Substitutions in a nanobody against a Synergistales thioesterase domain-containing protein

The target, a thioesterase domain-containing protein from Synergistales: MRDEDLAQRLSVSVSTIRLDRALLGVPELRERMRKAVEQARSRLRSLKHEEVMGELLALEPNAWAISVMVPTKEMAFRHTDMVADHHIYSQASSLAVAVVEADLVVTGAARVRFRAPVRIGDKLIARAKVGTHKRNSYIVSVRSKVDEREVFVGKFIVVVLDGEKSA

The starting nanobody, numbered sequentially rather than by an antibody scheme: QVQLQESGGGVVGPGGSLRLACAFSGRTNSISSVAWFRQTPGEERDFVAAITKSDGLTSYGDFVEGRFTITRDNAKNTVNLQMNFLKPEDTADYYCAALVRSPRRRASNYWGQGTQVTVSS

A model of the two together, with the target as the first chain:
Amino acid sequence: MRDEDLAQRLSVSVSTIRLDRALLGVPELRERMRKAVEQARSRLRSLKHEEVMGELLALEPNAWAISVMVPTKEMAFRHTDMVADHHIYSQASSLAVAVVEADLVVTGAARVRFRAPVRIGDKLIARAKVGTHKRNSYIVSVRSKVDEREVFVGKFIVVVLDGEKSA
Amino acid sequence: QVQLQESGGGVVGPGGSLRLACAFSGRTNSISSVAWFRQTPGEERDFVAAITKSDGLTSYGDFVEGRFTITRDNAKNTVNLQMNFLKPEDTADYYCAALVRSPRRRASNYWGQGTQVTVSS
């Protein structure tokens, strides 16, 4: 079965399938995975701007940032006023990326907890704080609130790509 | 590209009120939000309040505790900070900052020179 056929069946990218095959430890698959990773890195190099879900309110580069989002009906689960979790995640994840001052970054890993529901029309404030920094990796904590109620907590490993020196 | 001037600082007694203004000029269409920060000598800047230019959505620092109100006047290119029930702990230099975004550039701040607020007993 070709990688393209498997990717279609699983609704995943061909690059993802090739990476999974390298984990099987076969030499030919390892070389194909290396090439897929190089192709993915080339595509990521074209991403030079952060994209923030909601509105960015305040920013101290490499330190902290704040964004606001007021969820609309399109962001809710069908037949409810409860906002779908991936929008809450998107606001937090995009803020974690935006706070890191670099031309090209991606999220390498995330650990998240959805603490309470968010509803249409809530003013959702996300606050990102940069913690540990090792070489090209930043750990960014994001806490999101509606009024005083904490609805989301996440820790993101944000990775700077291309080795482009800041400054 | 964007120039900011703070005004309205001064000396007041505890429990008093002050109204700070931030006037901005230049290429103001690129401003996405305006924020107030404060700084005491030898300390890190504290976030006080921010407001979006488009929808007027706000956020406040935890220490504000409902005492301050940020408002905007897009026609006059100003953002105001109404400060009520002032405490000696509010004594600081207050700075406004305009957050500028464009499709091709990362967000960055333009800062004013600051205005001193002193709350003395």

Every structure and every effect on binding described here is a computational prediction, not a measurement.

The first trial makes R105E+A107R in the binder's CDR3. R105 has no steady contact with the target, and A107 only grazes target L56 and L59. Predicted affinity falls far below that of the starting design, which remains the reference. E105 finds no partner, while R107 packs on target L56. A long, charged side chain may suit that leucine surface poorly, but the charge reversal at 105 could also be responsible.

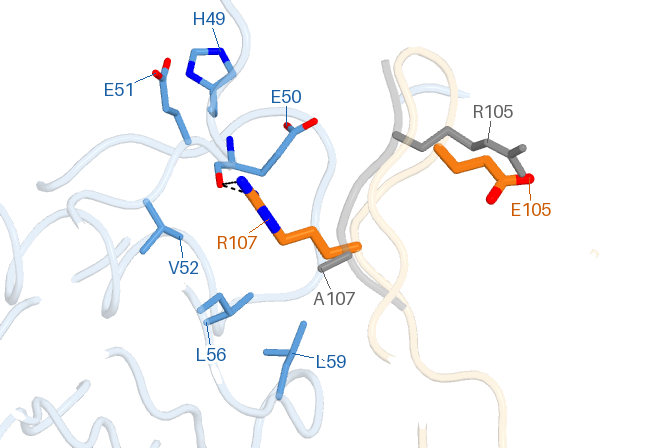
A107R and R105E near target H49, L56 and L59, with old side chains in gray, new ones in orange and target residues in blue. Only one of the repeated predictions is pictured each time, with dashes for its possible hydrogen bonds; the text counts only contacts that most of the models share.

Trial 2 is D55S+R105G, in CDR2 and CDR3, where neither old residue holds a steady contact. The variant comes out ahead in the prediction and becomes the reference. Binder S55 hydrogen-bonds to target E55, and G105 makes a backbone-to-backbone hydrogen bond with target H49, although binder R106 loses its bond to the backbone of target V100. Serine plausibly helps by putting a hydrogen-bond donor where one acid faced another, and glycine may let the loop approach H49. Their contributions cannot be separated.

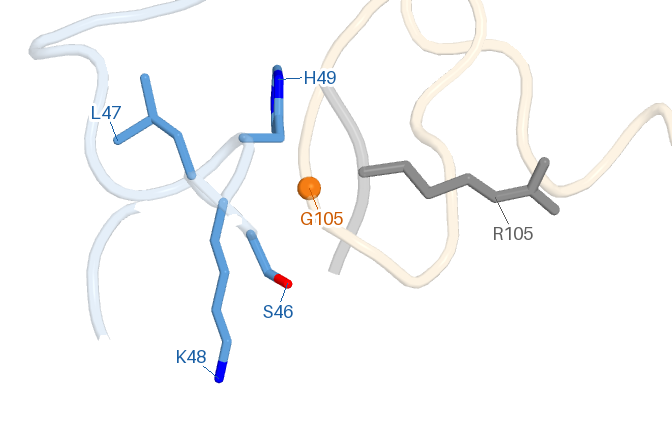
R105G beside target S46, L47, K48 and H49.

Trial 3 brings L57F+R101L. Binder L57, in CDR2, packs on target V68 and V70, and R101, in CDR3, lies against target H49. The modelled interaction gets weaker. F57 rests on the same valines, so the larger ring gains no new partner, while L101 leaves H49 and only brushes target L56. The lost packing on the histidine is one possible cause.

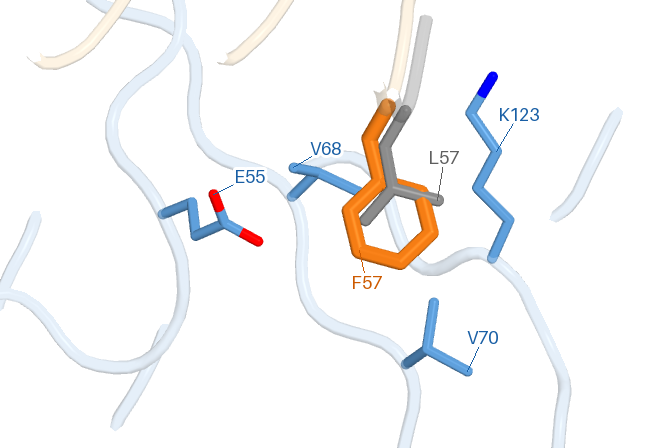
L57F with target E55, V68, V70 and K123.

Trial 4 combines L57I+R101H+G105Y+N109M. Besides the valine and histidine contacts just described, this involves the backbone bond from G105 to target H49 and a hydrogen bond from N109, in CDR3, to the backbone of target L59. It scores far below the reference. I57 keeps the valines, but H101 has no steady contact, Y105 packs on target R45, and M109 lies on target A58 and L59. Binder D62 gains a salt bridge with target K145, while binder T52 and L99 lose their packing on target L57 and A58, respectively. The new contacts probably fail to repay the lost hydrogen bonds and the loosened core.

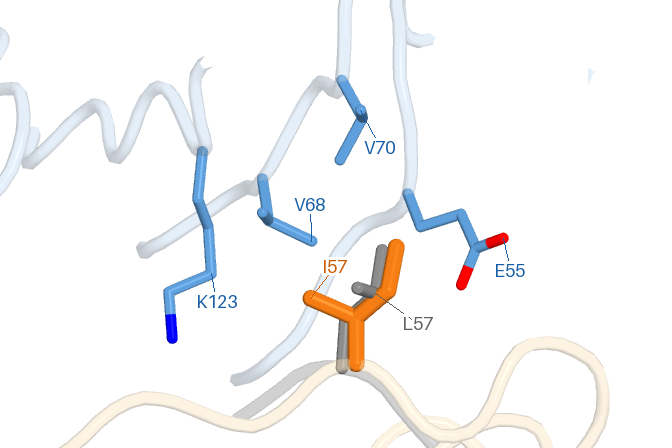
L57I with target E55, V68, V70 and K123.

In trial 5 the substitutions are S33V+T52F. S33, in CDR1, packs on target L57 and hydrogen-bonds to its backbone, and T52, in CDR2, packs on target E55 and L57. Predicted affinity is much lower, and the model no longer places the nanobody with confidence. There are no reliable new contacts to read, but valine lacks serine's hydroxyl, and phenylalanine may be too large for the space beside the target strand.

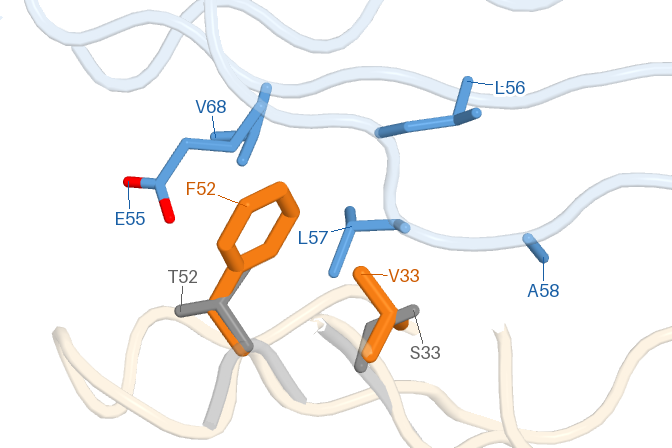
T52F and S33V, with the variant laid onto the earlier design's pose, near target E55, L56, L57 and A58.

Trial 6 pairs that same serine with CDR3's L99, which packs on target L56, A58 and L59, as S33I+L99I. The variant falls far behind in the prediction, again without a dependable binding mode. The missing hydroxyl is a suspect shared with trial 5, though isoleucine at 99, branching closer to the backbone, could also spoil the fit.

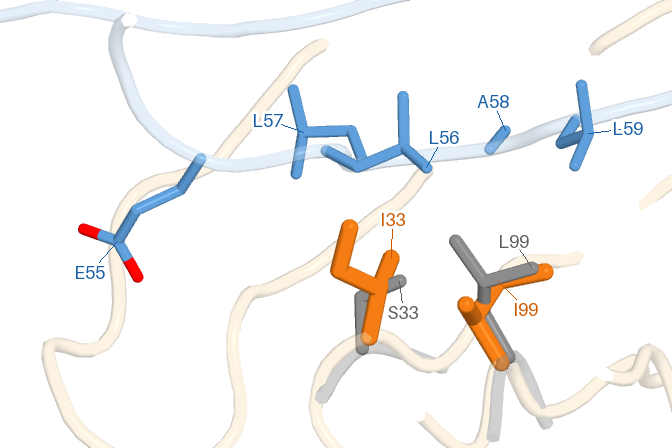
L99I and S33I, with the variant laid onto the earlier design's pose, along target E55 to L59.

Trial 7 makes I51T+S55E in CDR2. I51 has only slight contact with target L57, and S55 hydrogen-bonds to target E55. Predicted affinity falls. T51 remains marginal, the new glutamate makes no steady contact, and binder L99 slips off target A58. Like the original aspartate, glutamate at 55 sets an acid near an acid, which makes repulsion a reasonable inference.

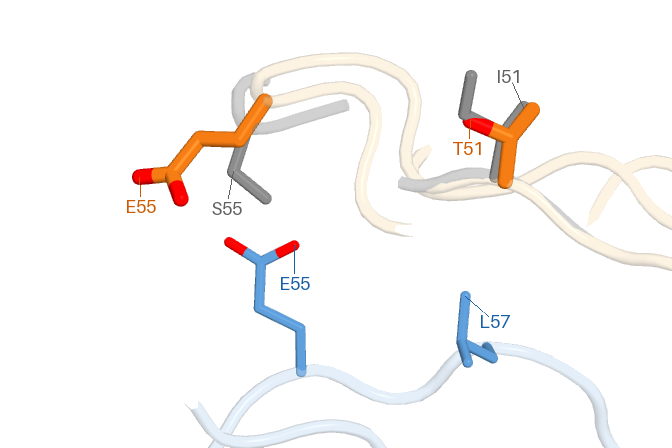
S55E and I51T near target E55 and L57.

Next, trial 8 tests A35I+N109S. A35, in CDR1, just reaches target A58, and N109 bonds to the backbone of target L59. The modelled interaction gets much weaker. I35 now packs on A58, but S109 keeps only a glancing contact with L59. Serine may be too short to make the bond, and the added bulk at 35 may crowd the interface.

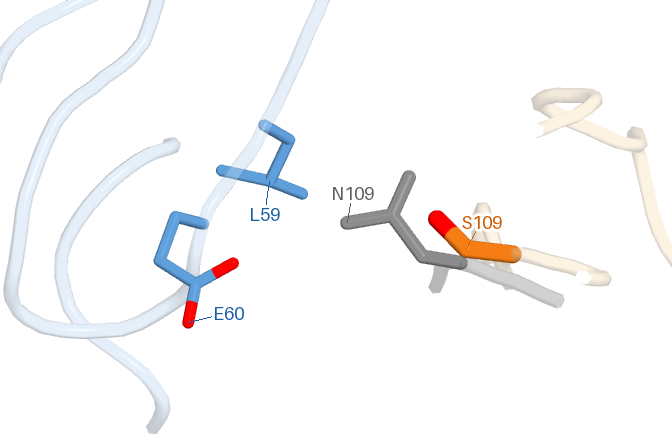
N109S beside target L59 and E60.

Trial 9 is S59Y+A107P. S59, in CDR2, packs on target I125, and A107 skims target L56 and L59. Predicted affinity rises, and this design becomes the reference. Y59 spreads across target L57, I66 and I125, and P107 packs on target L56, while binder T58 loses a hydrogen bond to target K123. Both new residues cover hydrophobic surface, and proline may also stiffen CDR3. Arginine reached L56 too in trial 1, so a compact, uncharged side chain may matter more than the contact alone.

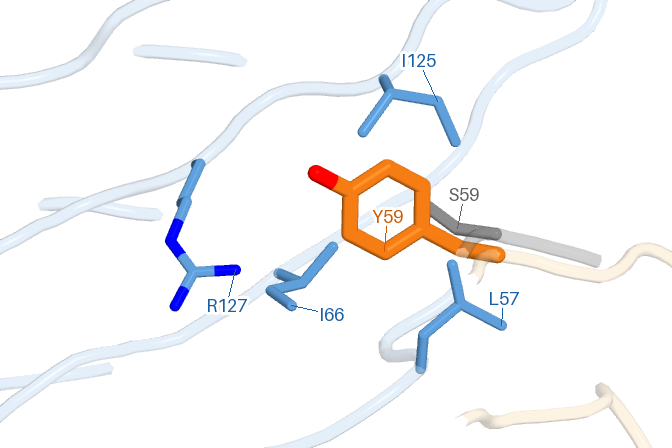
S59Y with target L57, I66, I125 and R127.

Trial 10 introduces S33V+A35W+I51F+L99V. S33 bonds to the backbone of target L56 and L57, A35 and I51 lightly touch the same strand, and L99 packs on target L56, A58 and L59. The result scores far below the reference, with no trustworthy placement on the target. Losing the hydroxyl, shortening the leucine and adding large rings could each be disruptive.

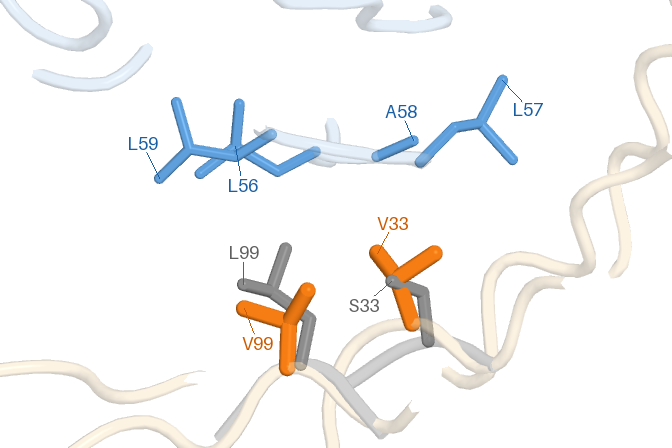
L99V and S33V, with the variant laid onto the earlier design's pose, along target L56 to L59.

Trial 11, Y59S+R104S, replaces the tyrosine lying on target L57, I66 and I125, and a CDR3 arginine that grazes target H49. Predicted affinity is about unchanged, and the reference stays. S59 hydrogen-bonds to target R127, as does the backbone of binder Y60, and T58 regains its bond to target K123. S104 only brushes target S42 and S46. Polar contacts may be compensating for the lost ring. This hints that proline contributed in trial 9, though R104S clouds the comparison.

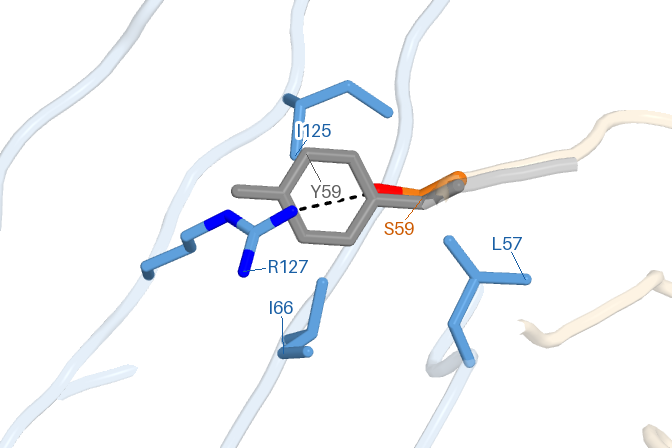
Y59S with target L57, I66, I125 and R127.

Trial 12 makes I51V+T58Y in CDR2, where I51 is at the fringe of target L57 and T58 bonds through its backbone to target K123. The variant scores level with the reference and is not carried forward. V51 stays peripheral and Y58 keeps the bond, as one might expect of a contact made by the main chain.

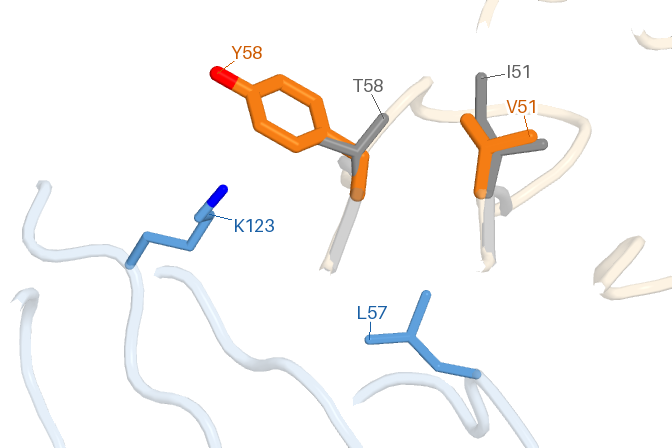
T58Y and I51V near target L57 and K123.

Trial 13 is S33R+T52R+T58L+G105S. S33 and T52 sit against the target's E55 to L57 stretch, T58 bonds to target K123, and G105 by now only grazes target H49. Predicted affinity falls steeply, and the complex cannot be modelled confidently. Target E55 might seem a partner for arginine, but such long side chains probably do not fit where serine and threonine sat. No one substitution can be blamed.

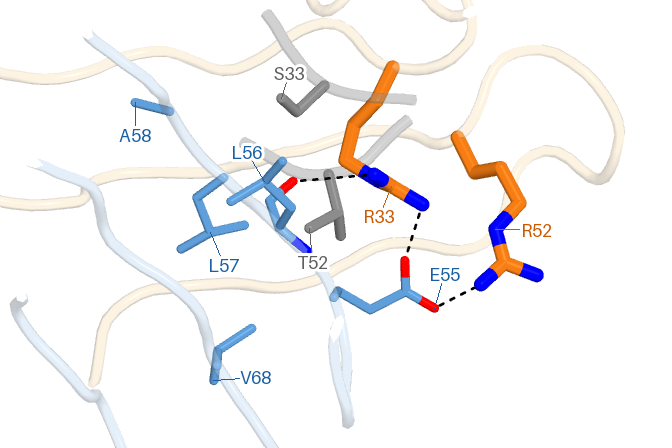
S33R and T52R near target E55, L56, L57 and A58.

Trial 14 brings S32A+T58S+R101Y+N109Y. S32, in CDR1, has no steady contact, T58 bonds to target K123, R101 now only skims target H49, and N109 bonds to the backbone of target L59. The design comes out ahead in the prediction and becomes the reference. S58 and Y109 preserve the old hydrogen bonds, A32 lightly touches target L56, and Y101 brushes target H49 and L56, while binder F47 loses its packing on target I66. These small shifts do not clearly explain the gain. Tyrosine at 109 does retain the bond that methionine and serine lost.

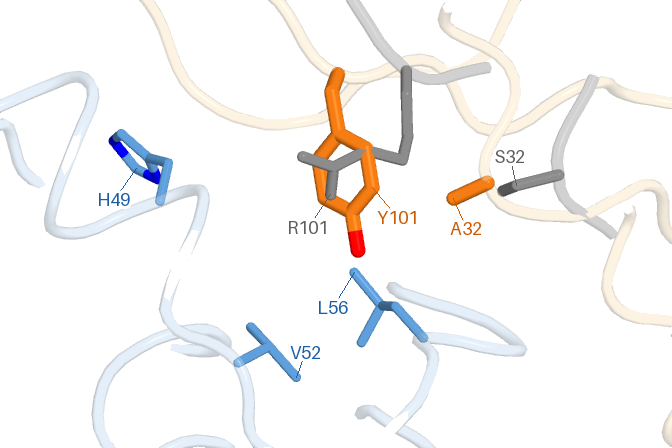
R101Y and S32A near target H49, V52 and L56.

Trial 15 makes A50R+I51L+T52V+Y59Q in CDR2. A50, T52 and Y59 all pack on target L57, which I51 just reaches. T52 also hydrogen-bonds to target E55, and Y59 covers target I66 and I125 and bonds to target R127. Predicted affinity is far lower, and the docking becomes uncertain. Arginine may be too large and charged for alanine's place against the leucine, while valine removes a hydroxyl and glutamine a broad packing surface.

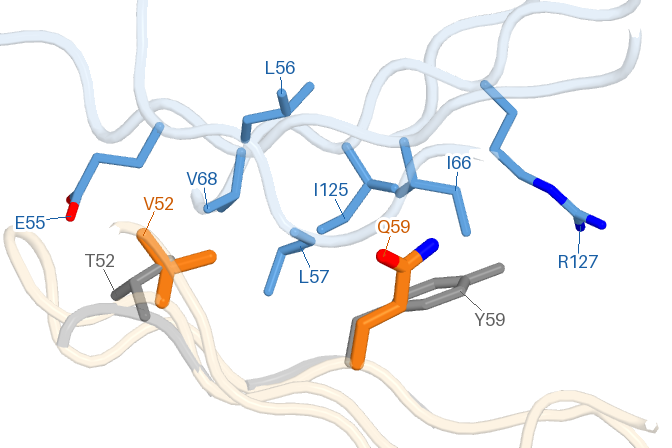
Y59Q and T52V, with the variant laid onto the earlier design's pose, near target E55, L57, I66, I125 and R127.

The best design is that of trial 14, which carries S32A+D55S+T58S+S59Y+R101Y+R105G+A107P+N109Y. It scores far above the starting nanobody, and its interface is predicted with confidence.

Its sequence is: QVQLQESGGGVVGPGGSLRLACAFSGRTNSIASVAWFRQTPGEERDFVAAITKSSGLSYYGDFVEGRFTITRDNAKNTVNLQMNFLKPEDTADYYCAALVYSPRGRPSYYWGQGTQVTVSS

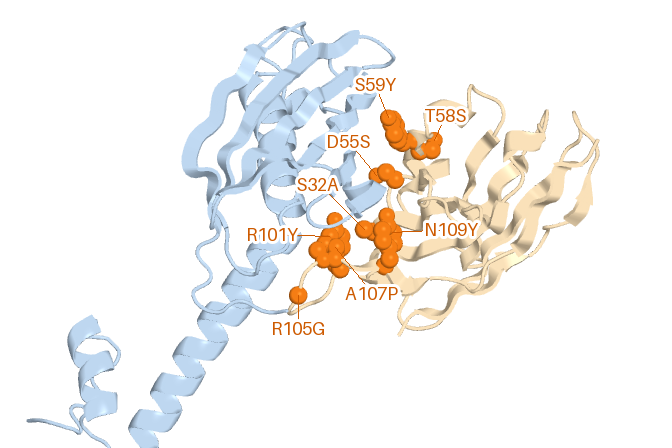
The final complex, with the target in pale blue, the binder in pale orange and the side chains that differ from the start as orange spheres.

The predictions favor a binder that fits closely along the target strand from E55 to E60, covering its hydrophobic side chains and hydrogen-bonding to its backbone. On the binder, that means small residues around target L57 (S33, A50 and T52), a neutral donor such as S55 facing target E55, L99 and a compact P107 over target L56 and L59, and asparagine or tyrosine at 109 to bond to the backbone of target L59.

Around this core, binder F37 and F47 pack on target W64, binder L57 covers target V68 and V70, and binder R45 and R106 form salt bridges with target E60 and E101. Binder position 58 tolerates varied side chains because its backbone makes the bond to target K123, and 59 appears to accept either tyrosine for packing or serine for hydrogen bonding. The predictions argue against an acid at binder 55, added bulk at 33, 35, 50 or 52, replacing L99, and giving up the hydrogen bond at 109, although each of these was tested only alongside other substitutions.